Target, a Rieske (2Fe-2S) protein from Gemmatimonadaceae: MHRATRRADGTAKYPIPAVDGATIDADNEVILVRTGGKVMAFALSCPHQRAMLKIKGGDTAFLCPKHKSEYRIDGEYIRGRATRSMDRRAITKDGRELVVDVDSVIQSDEDAAGWAAASVSV

Starting minibinder: MIIQIRFAGPRTYIVTIYDGDKVFPLSAYINENDELIVTVLPESKEYYNKDEDLLEEYIEELKDYLSYR

Predicted structure:
Amino acid sequence: MHRATRRADGTAKYPIPAVDGATIDADNEVILVRTGGKVMAFALSCPHQRAMLKIKGGDTAFLCPKHKSEYRIDGEYIRGRATRSMDRRAITKDGRELVVDVDSVIQSDEDAAGWAAASVSV
Amino acid sequence: MIIQIRFAGPRTYIVTIYDGDKVFPLSAYINENDELIVTVLPESKEYYNKDEDLLEEYIEELKDYLSYR
């Protein structure tokens, strides 16, 4: 059963996804992605102008509908008007659960090392 | 509400919608005209009959997250 509950401390807990894919938690504005043995959390909004991101599929996993910025499944910028990759949220593994700081924003152009490290192995 | 999306192909998705204790396993396909086509999976048909209006609302919301436009 996949449930996320916003905790009073600004975190959300998710079960570790059993298969690769994307989990959208619109209430907390999180996209949780499992791919390549890792799980990452992203802001649901595009870094350019905060439009809600769409899931597309194929070589482009995420698409901003406003200015057509495109991103890979791991959030890496492909093309479009955005000046950085999708914003990641801080994520840790706590036993058999993932804990996301739903208020955190890690920007790839301000903290490239922190952005690349914002994942958990599963 | 939680929407779990598993990629089953370039334009094909297995989607599970969770709303509290309610679970809607779906199949979704984006056709050549970029239209979302949703099919209720067989194992959820009995559940679907009791929540048909709610399922339609979830399908409309799913269109907000899946797009080729």
């Amino acid at each position: 059963m996949h449930r996320a509950t916003r905790r009073a401390d600004g975190t959300a807990k998710y079960p570790i996804p059993a298969v690769d894919g994307a989990t959208i938690d619109a209430d907390n504005e999180v996209i949780l992605v499992r791919t390549g043995g890792k799980v990452m959390a992203f802001a649901l909004s595009c870094p350019h102008q905060r439009a809600m991101l769409k899931i597309k599929g194929g070589d482009t996993a995420f698409l901003c509908p406003k200015h057509k910025s495109e991103y890979r499944i791991d959030g890496e910028y492909i093309r479009g008007r955005a000046t950085r990759s999708m914003d990641r949220r801080a994520i840790t593994k706590d036993g058999r659960e993932l804990v996301v700081d739903v208020d955190s924003v890690i920007q790839s152009d301000e903290d490239a090392a922190g952005w690349a490290a914002a994942s958990v192995s599963v | 509400m939680i929407i779990q999306i598993r990629f089953a192909g370039p334009r094909t998705y297995i989607v599970t919608i969770y709303d509290g204790d309610k679970v809607f396993p779906l199949s979704a396909y984006i056709n050549e005209n970029d239209e979302l086509i949703v099919t209720v999976l067989p194992e959820s048909k009995e559940y679907y009959n009791k929540d048909e209006d709610l399922l339609e609302e979830y399908i409309e919301e799913l269109k907000d997250y899946l797009s080729y436009r």

Every structure and outcome here is a computed prediction, and no binding was measured.

## Variant 1: R6N

Predicted effect on affinity, R6N: none expected. In the binder's first strand, arginine and asparagine both rest against target V19, so this contact seems to need neither length nor charge. The starting design remains the baseline.

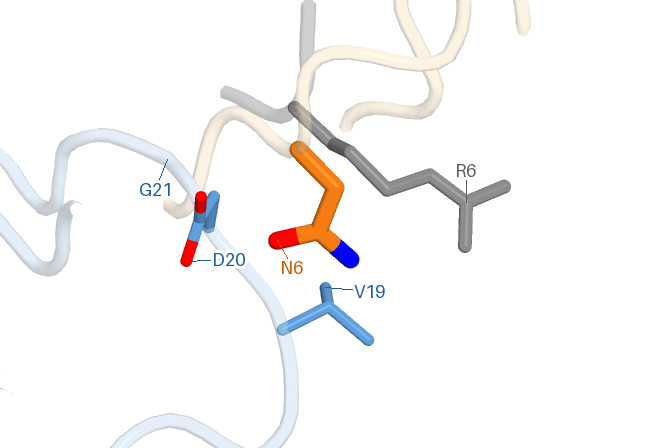
R6N near target V19, D20 and G21, with the old side chain gray, the new one orange and target residues blue. These views use one predicted model apiece and draw its polar contacts as dashes; the text counts only contacts that most of the models share.

## Variant 2: I2F+Y18F+K63E+D64N

I2F+Y18F+K63E+D64N is predicted to weaken binding. Binder I2 touches target D25, while the larger F2 also spreads over H2, R3, A4 and T23. Positions 18, 63 and 64 keep their contacts, but two polar links vanish: binder M1 to target D27, and binder D21 to target R3. The broader contact does not pay off, and the variant is dropped.

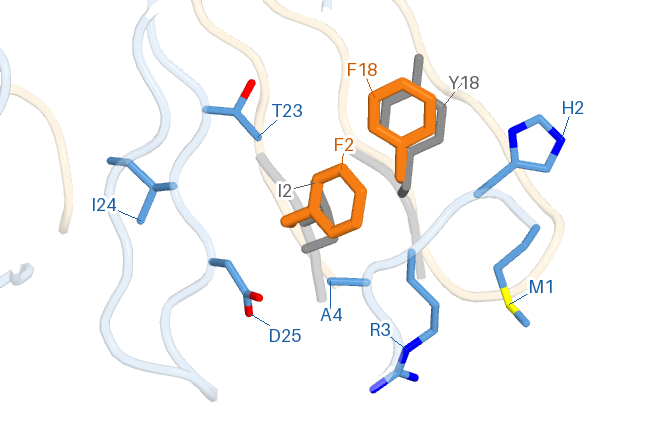
I2F and Y18F near target H2, R3, A4, T23 and D25.

## Variant 3: Q4Y+P10W

Put simply, Q4Y+P10W should make the modelled binder stick less tightly. In the first strand, Y4 gains a hydrogen bond to the backbone of target V19. Loop residue P10 grazes target K56–G58, whereas W10 finds no lasting partner. Losing proline's rigidity may hurt, but the contacts, which include new hydrogen bonds elsewhere, do not explain the decline. Neither substitution is kept.

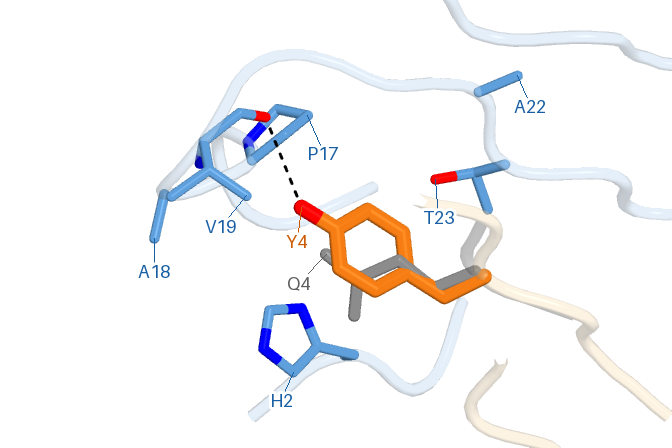
Q4Y near target V19, A22 and T23.

## Variant 4: Y18F+D21E+K63R+L66E

The Y18F+D21E+K63R+L66E variant looks like a step backward in the prediction. Binder position 18 leaves target H2, position 21 loses its salt bridge to R3, and position 63 no longer brushes K54. E66 still meets target I55, putting a charge beside a hydrophobic residue. The whole binder also shifts, making blame hard to assign. The baseline stands.

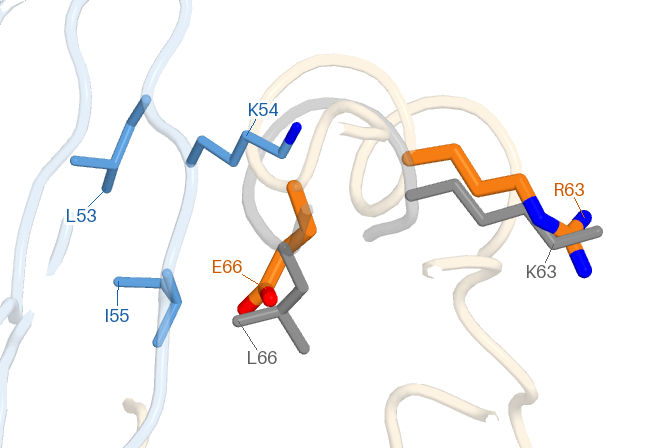
L66E and K63R near target L53, K54 and I55.

## Variant 5: M1L+Y18R+L66Y+Y68K

With M1L+Y18R+L66Y+Y68K, the complex is expected to form much less readily. Binder L1 lacks M1's backbone hydrogen bond to target D27, and R18 leaves target H2. In the tail, Y66 stays against target I55, but K68 abandons target K56, and binder R69 ends up near the target's own K68. Weaker anchoring at both ends, plus charge repulsion, may outweigh several new hydrogen bonds. The set is discarded.

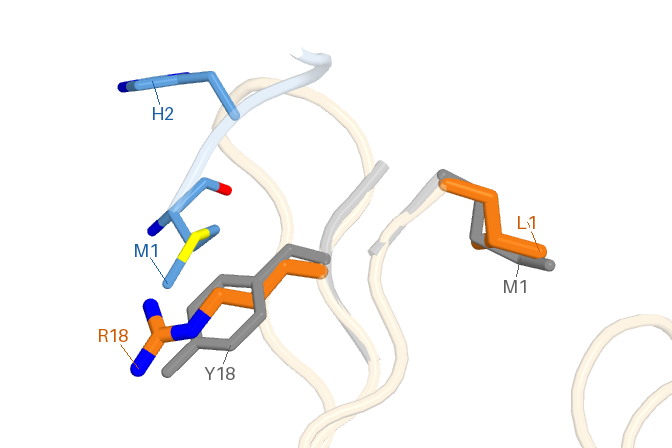
M1L and Y18R near target M1 and H2.

## Variant 6: G20Y

With G20Y, the binder is predicted to perform like the baseline, which stays. This loop position only skims target R3 as glycine, and H2 and R3 as tyrosine. Binder D21's salt bridge to R3 disappears without evident cost, suggesting it is dispensable.

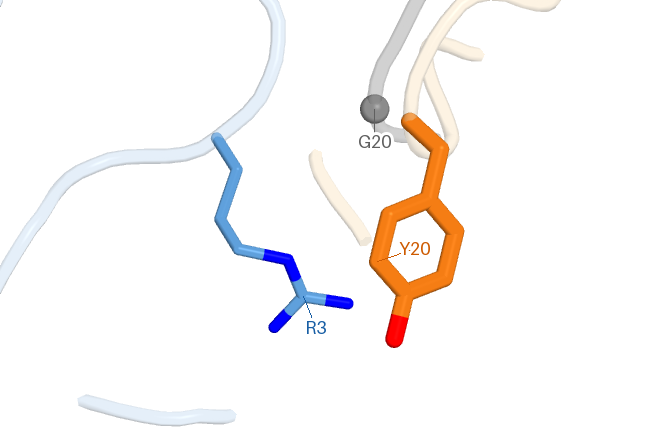
G20Y near target R3.

## Variant 7: Q4D+I5A+F7I+R69K

Predicted effect on affinity, Q4D+I5A+F7I+R69K: essentially none. Binder A5 keeps I5's pairing with target A22, a backbone bond that needs no large side chain. D4 gains a hydrogen bond to target T23, and I7 trades F7's contacts with I55, G57 and I73 for D20 and G21. Meanwhile binder positions 64, 66 and 69 lose contacts. Gains and losses may cancel, and nothing is carried forward.

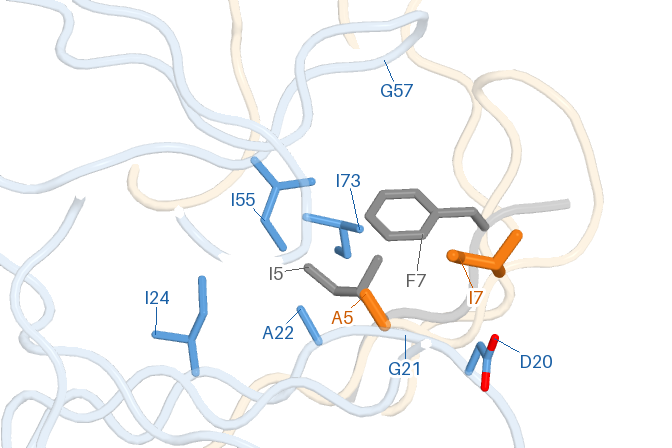
F7I and I5A near target D20, G21, A22, I55, G57 and I73.

## Variant 8: F7E

F7E leaves predicted binding about unchanged. The glutamate gives up the ring's hydrophobic contacts with target I55 and I73, stays against G57 and hydrogen-bonds to the backbone of G58. An aromatic residue therefore seems optional here, though the baseline retains F7.

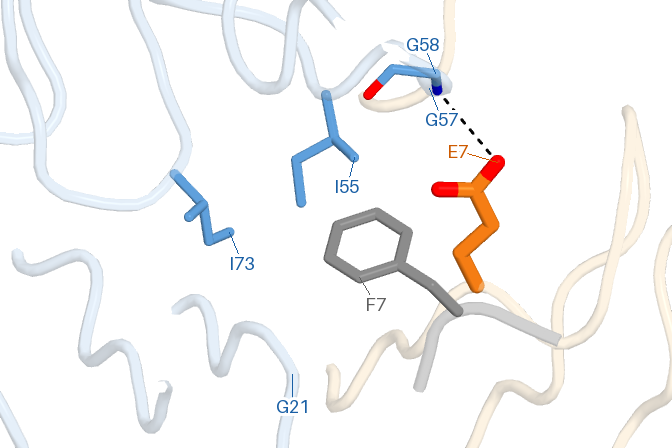
F7E near target I55, G57, G58 and I73.

## Variant 9: S67G+Y68R

Put simply, S67G+Y68R makes the binder stick more tightly in the prediction. In the tail, S67's backbone pairing with target I55 gives way to a backbone hydrogen bond from G67 to K54, and binder K63 also bonds to K54. R68 lies against target K56, as tyrosine did, despite their like charges. Glycine's flexibility may let the tail settle better, but neither substitution is tested alone. This becomes the baseline.

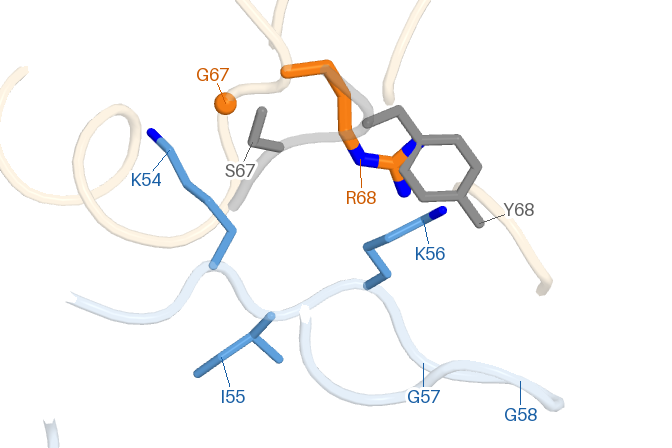
Y68R and S67G near target K54 through G58.

## Variant 10: R6N+E61A

The R6N+E61A variant looks like a wash in the model. Binder N6 rests on target V19, which R6 now only grazes. Position 61, in the second helix, has no stable target contact as either residue. The baseline is unchanged.

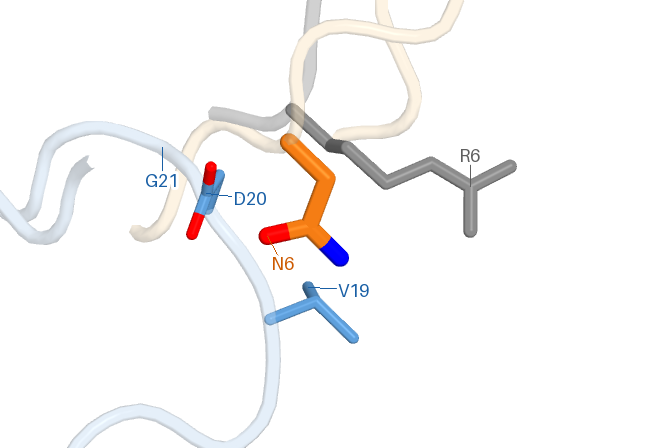
R6N near target V19, D20 and G21.

## Variant 11: Y65K

With Y65K, the complex is expected to form about as readily. At the end of the second helix, lysine loses tyrosine's contact with target L44 but keeps I24, M52 and the backbone pairing with I55. Its long hydrocarbon stem can plausibly stand in for the ring. The substitution is not adopted here.

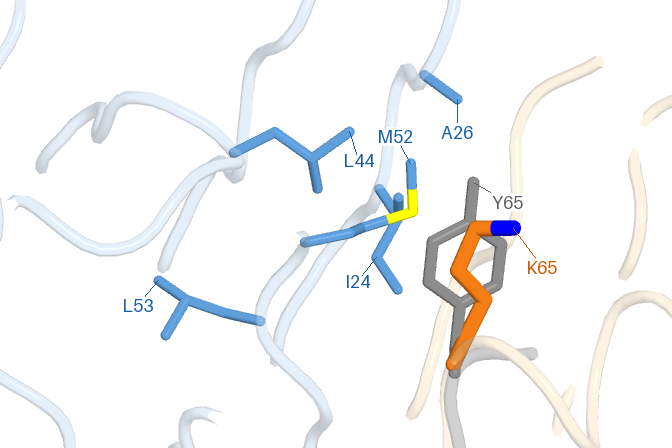
Y65K near target I24, L44 and M52.

## Variant 12: R6V+Y13G+Y18A+R68M

With R6V+Y13G+Y18A+R68M, the binder is predicted to underperform the baseline. V6 sits on target V19, but G13 and M68 both lose target K56, and A18 loses H2. Stripping two tyrosines from the second strand may also destabilize the binder, since glycine suits strands poorly. A new salt bridge from binder D64 to target K54 does not rescue the variant, which is dropped.

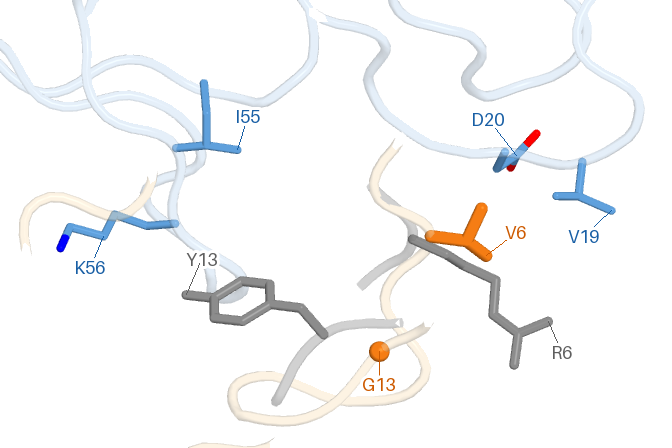
R6V and Y13G near target V19, D20, I55 and K56.

## Variant 13: R6N

Predicted effect on affinity, R6N alone on this baseline: none expected. Asparagine again turns a glancing contact with target V19 into a steadier one, apparently too little to matter. R6 stays.

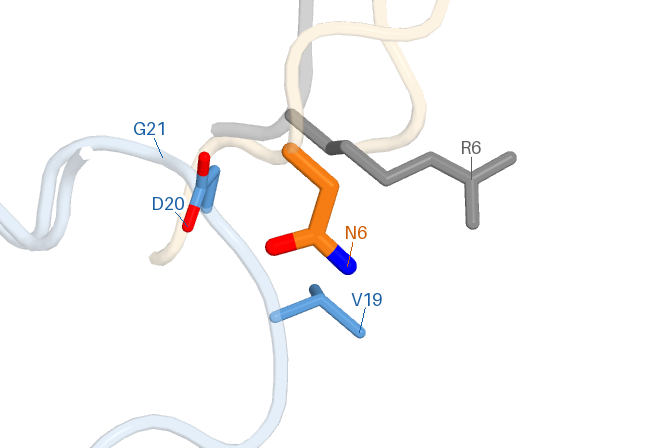
R6N near target V19, D20 and G21.

## Variant 14: R6N+F24L+K63R+Y65K

R6N+F24L+K63R+Y65K strengthens predicted binding. Binder N6 rests on target V19, R63 keeps the backbone bond to K54, and K65 holds I24 and I55 while releasing L44 and M52. Position 24, in the third strand, stays off the interface.

The first strand gains backbone pairs at both ends, binder M1 with target A26 and binder F7 with target D20, as F7 leaves I55 and G57. This longer pairing may explain the gain. R6N and Y65K were each neutral alone, so the credit could lie with the other two substitutions or the combination. All four enter the baseline.

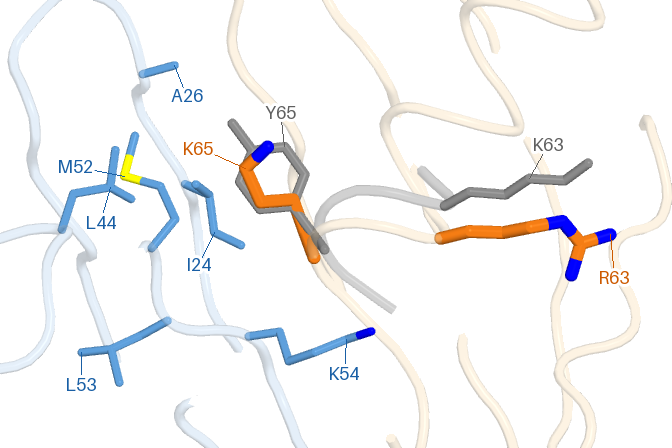
Y65K and K63R near target I24, L44, M52 and K54.

## Variant 15: I2F+N6Y+P10L+K65Y

Put simply, I2F+N6Y+P10L+K65Y is predicted to make the binder stick far less tightly. F2 again sprawls across the target's N-terminal residues, Y6 keeps target V19, L10 skims K56 and G58, and Y65 regains M52. However, binder M1 loses its bonds to target A26 and D27, and F7 moves from D20 back to I55 and G57. Both I2F variants lose the D27 bond, hinting that the ring disturbs the strand's end, though it is never tested alone. The baseline holds.

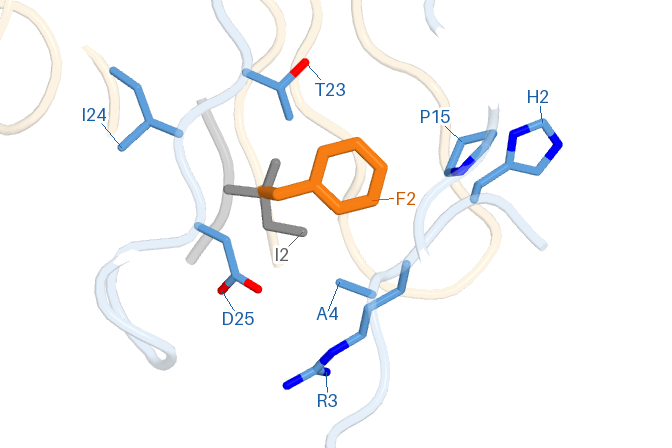
I2F near target H2, R3, A4, P15, T23 and D25.

## Variant 16: D51N

The D51N variant looks like an improvement in the prediction and is kept. This binder loop position has no lasting target contact before or after, so its contacts offer no explanation. Removing a negative charge might act indirectly.

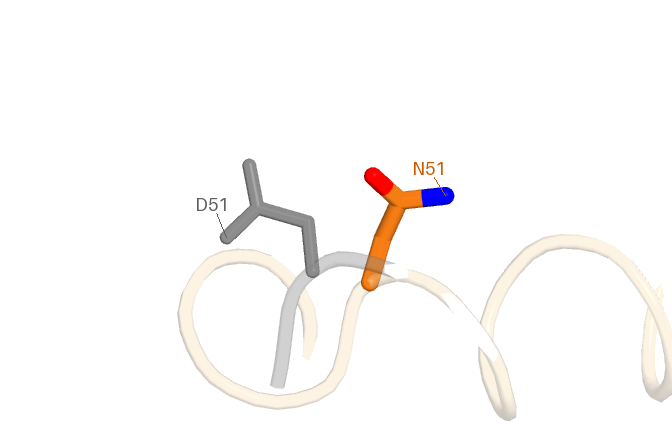
D51N, with no target residue close enough to draw.

## What this target wants

The best design is variant 16, carrying R6N+F24L+D51N+K63R+Y65K+S67G+Y68R. It is predicted to bind far better than the start, with a confidently modelled interface.

Final sequence: MIIQINFAGPRTYIVTIYDGDKVLPLSAYINENDELIVTVLPESKEYYNKNEDLLEEYIEELRDKLGRR

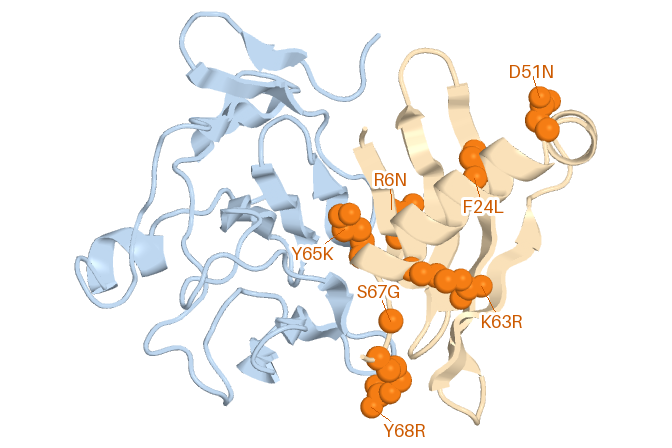
The final complex, with the target pale blue, the binder pale orange and the substituted side chains as orange spheres.

The predictions favor backbone pairing along two stretches of the target. In the first, binder M1, I3, I5 and F7 pair with target A26, I24, A22 and D20. Side chains here seem fairly forgiving: position 6 covers V19 with a long or short one, and position 7 tolerates glutamate. Isoleucine is the safer choice at position 2.

In the second, binder positions 63–69 follow target K54–G57. Position 65 suits a long or aromatic side chain against I24, and leucine at 66 covers I55. The favored tail combines flexible G67 with R68, which in the final model forms a salt bridge with target D59. Nearby, binder Y13 hydrogen-bonds to the backbone of target G58.

The predictions argue against combinations that put bulk at positions 2 or 10, strip the second strand's tyrosines, or loosen the N-terminal bond to target D27. These warnings all come from multiple substitutions, but they share a lesson: extra side-chain contact is no guarantee of tighter predicted binding.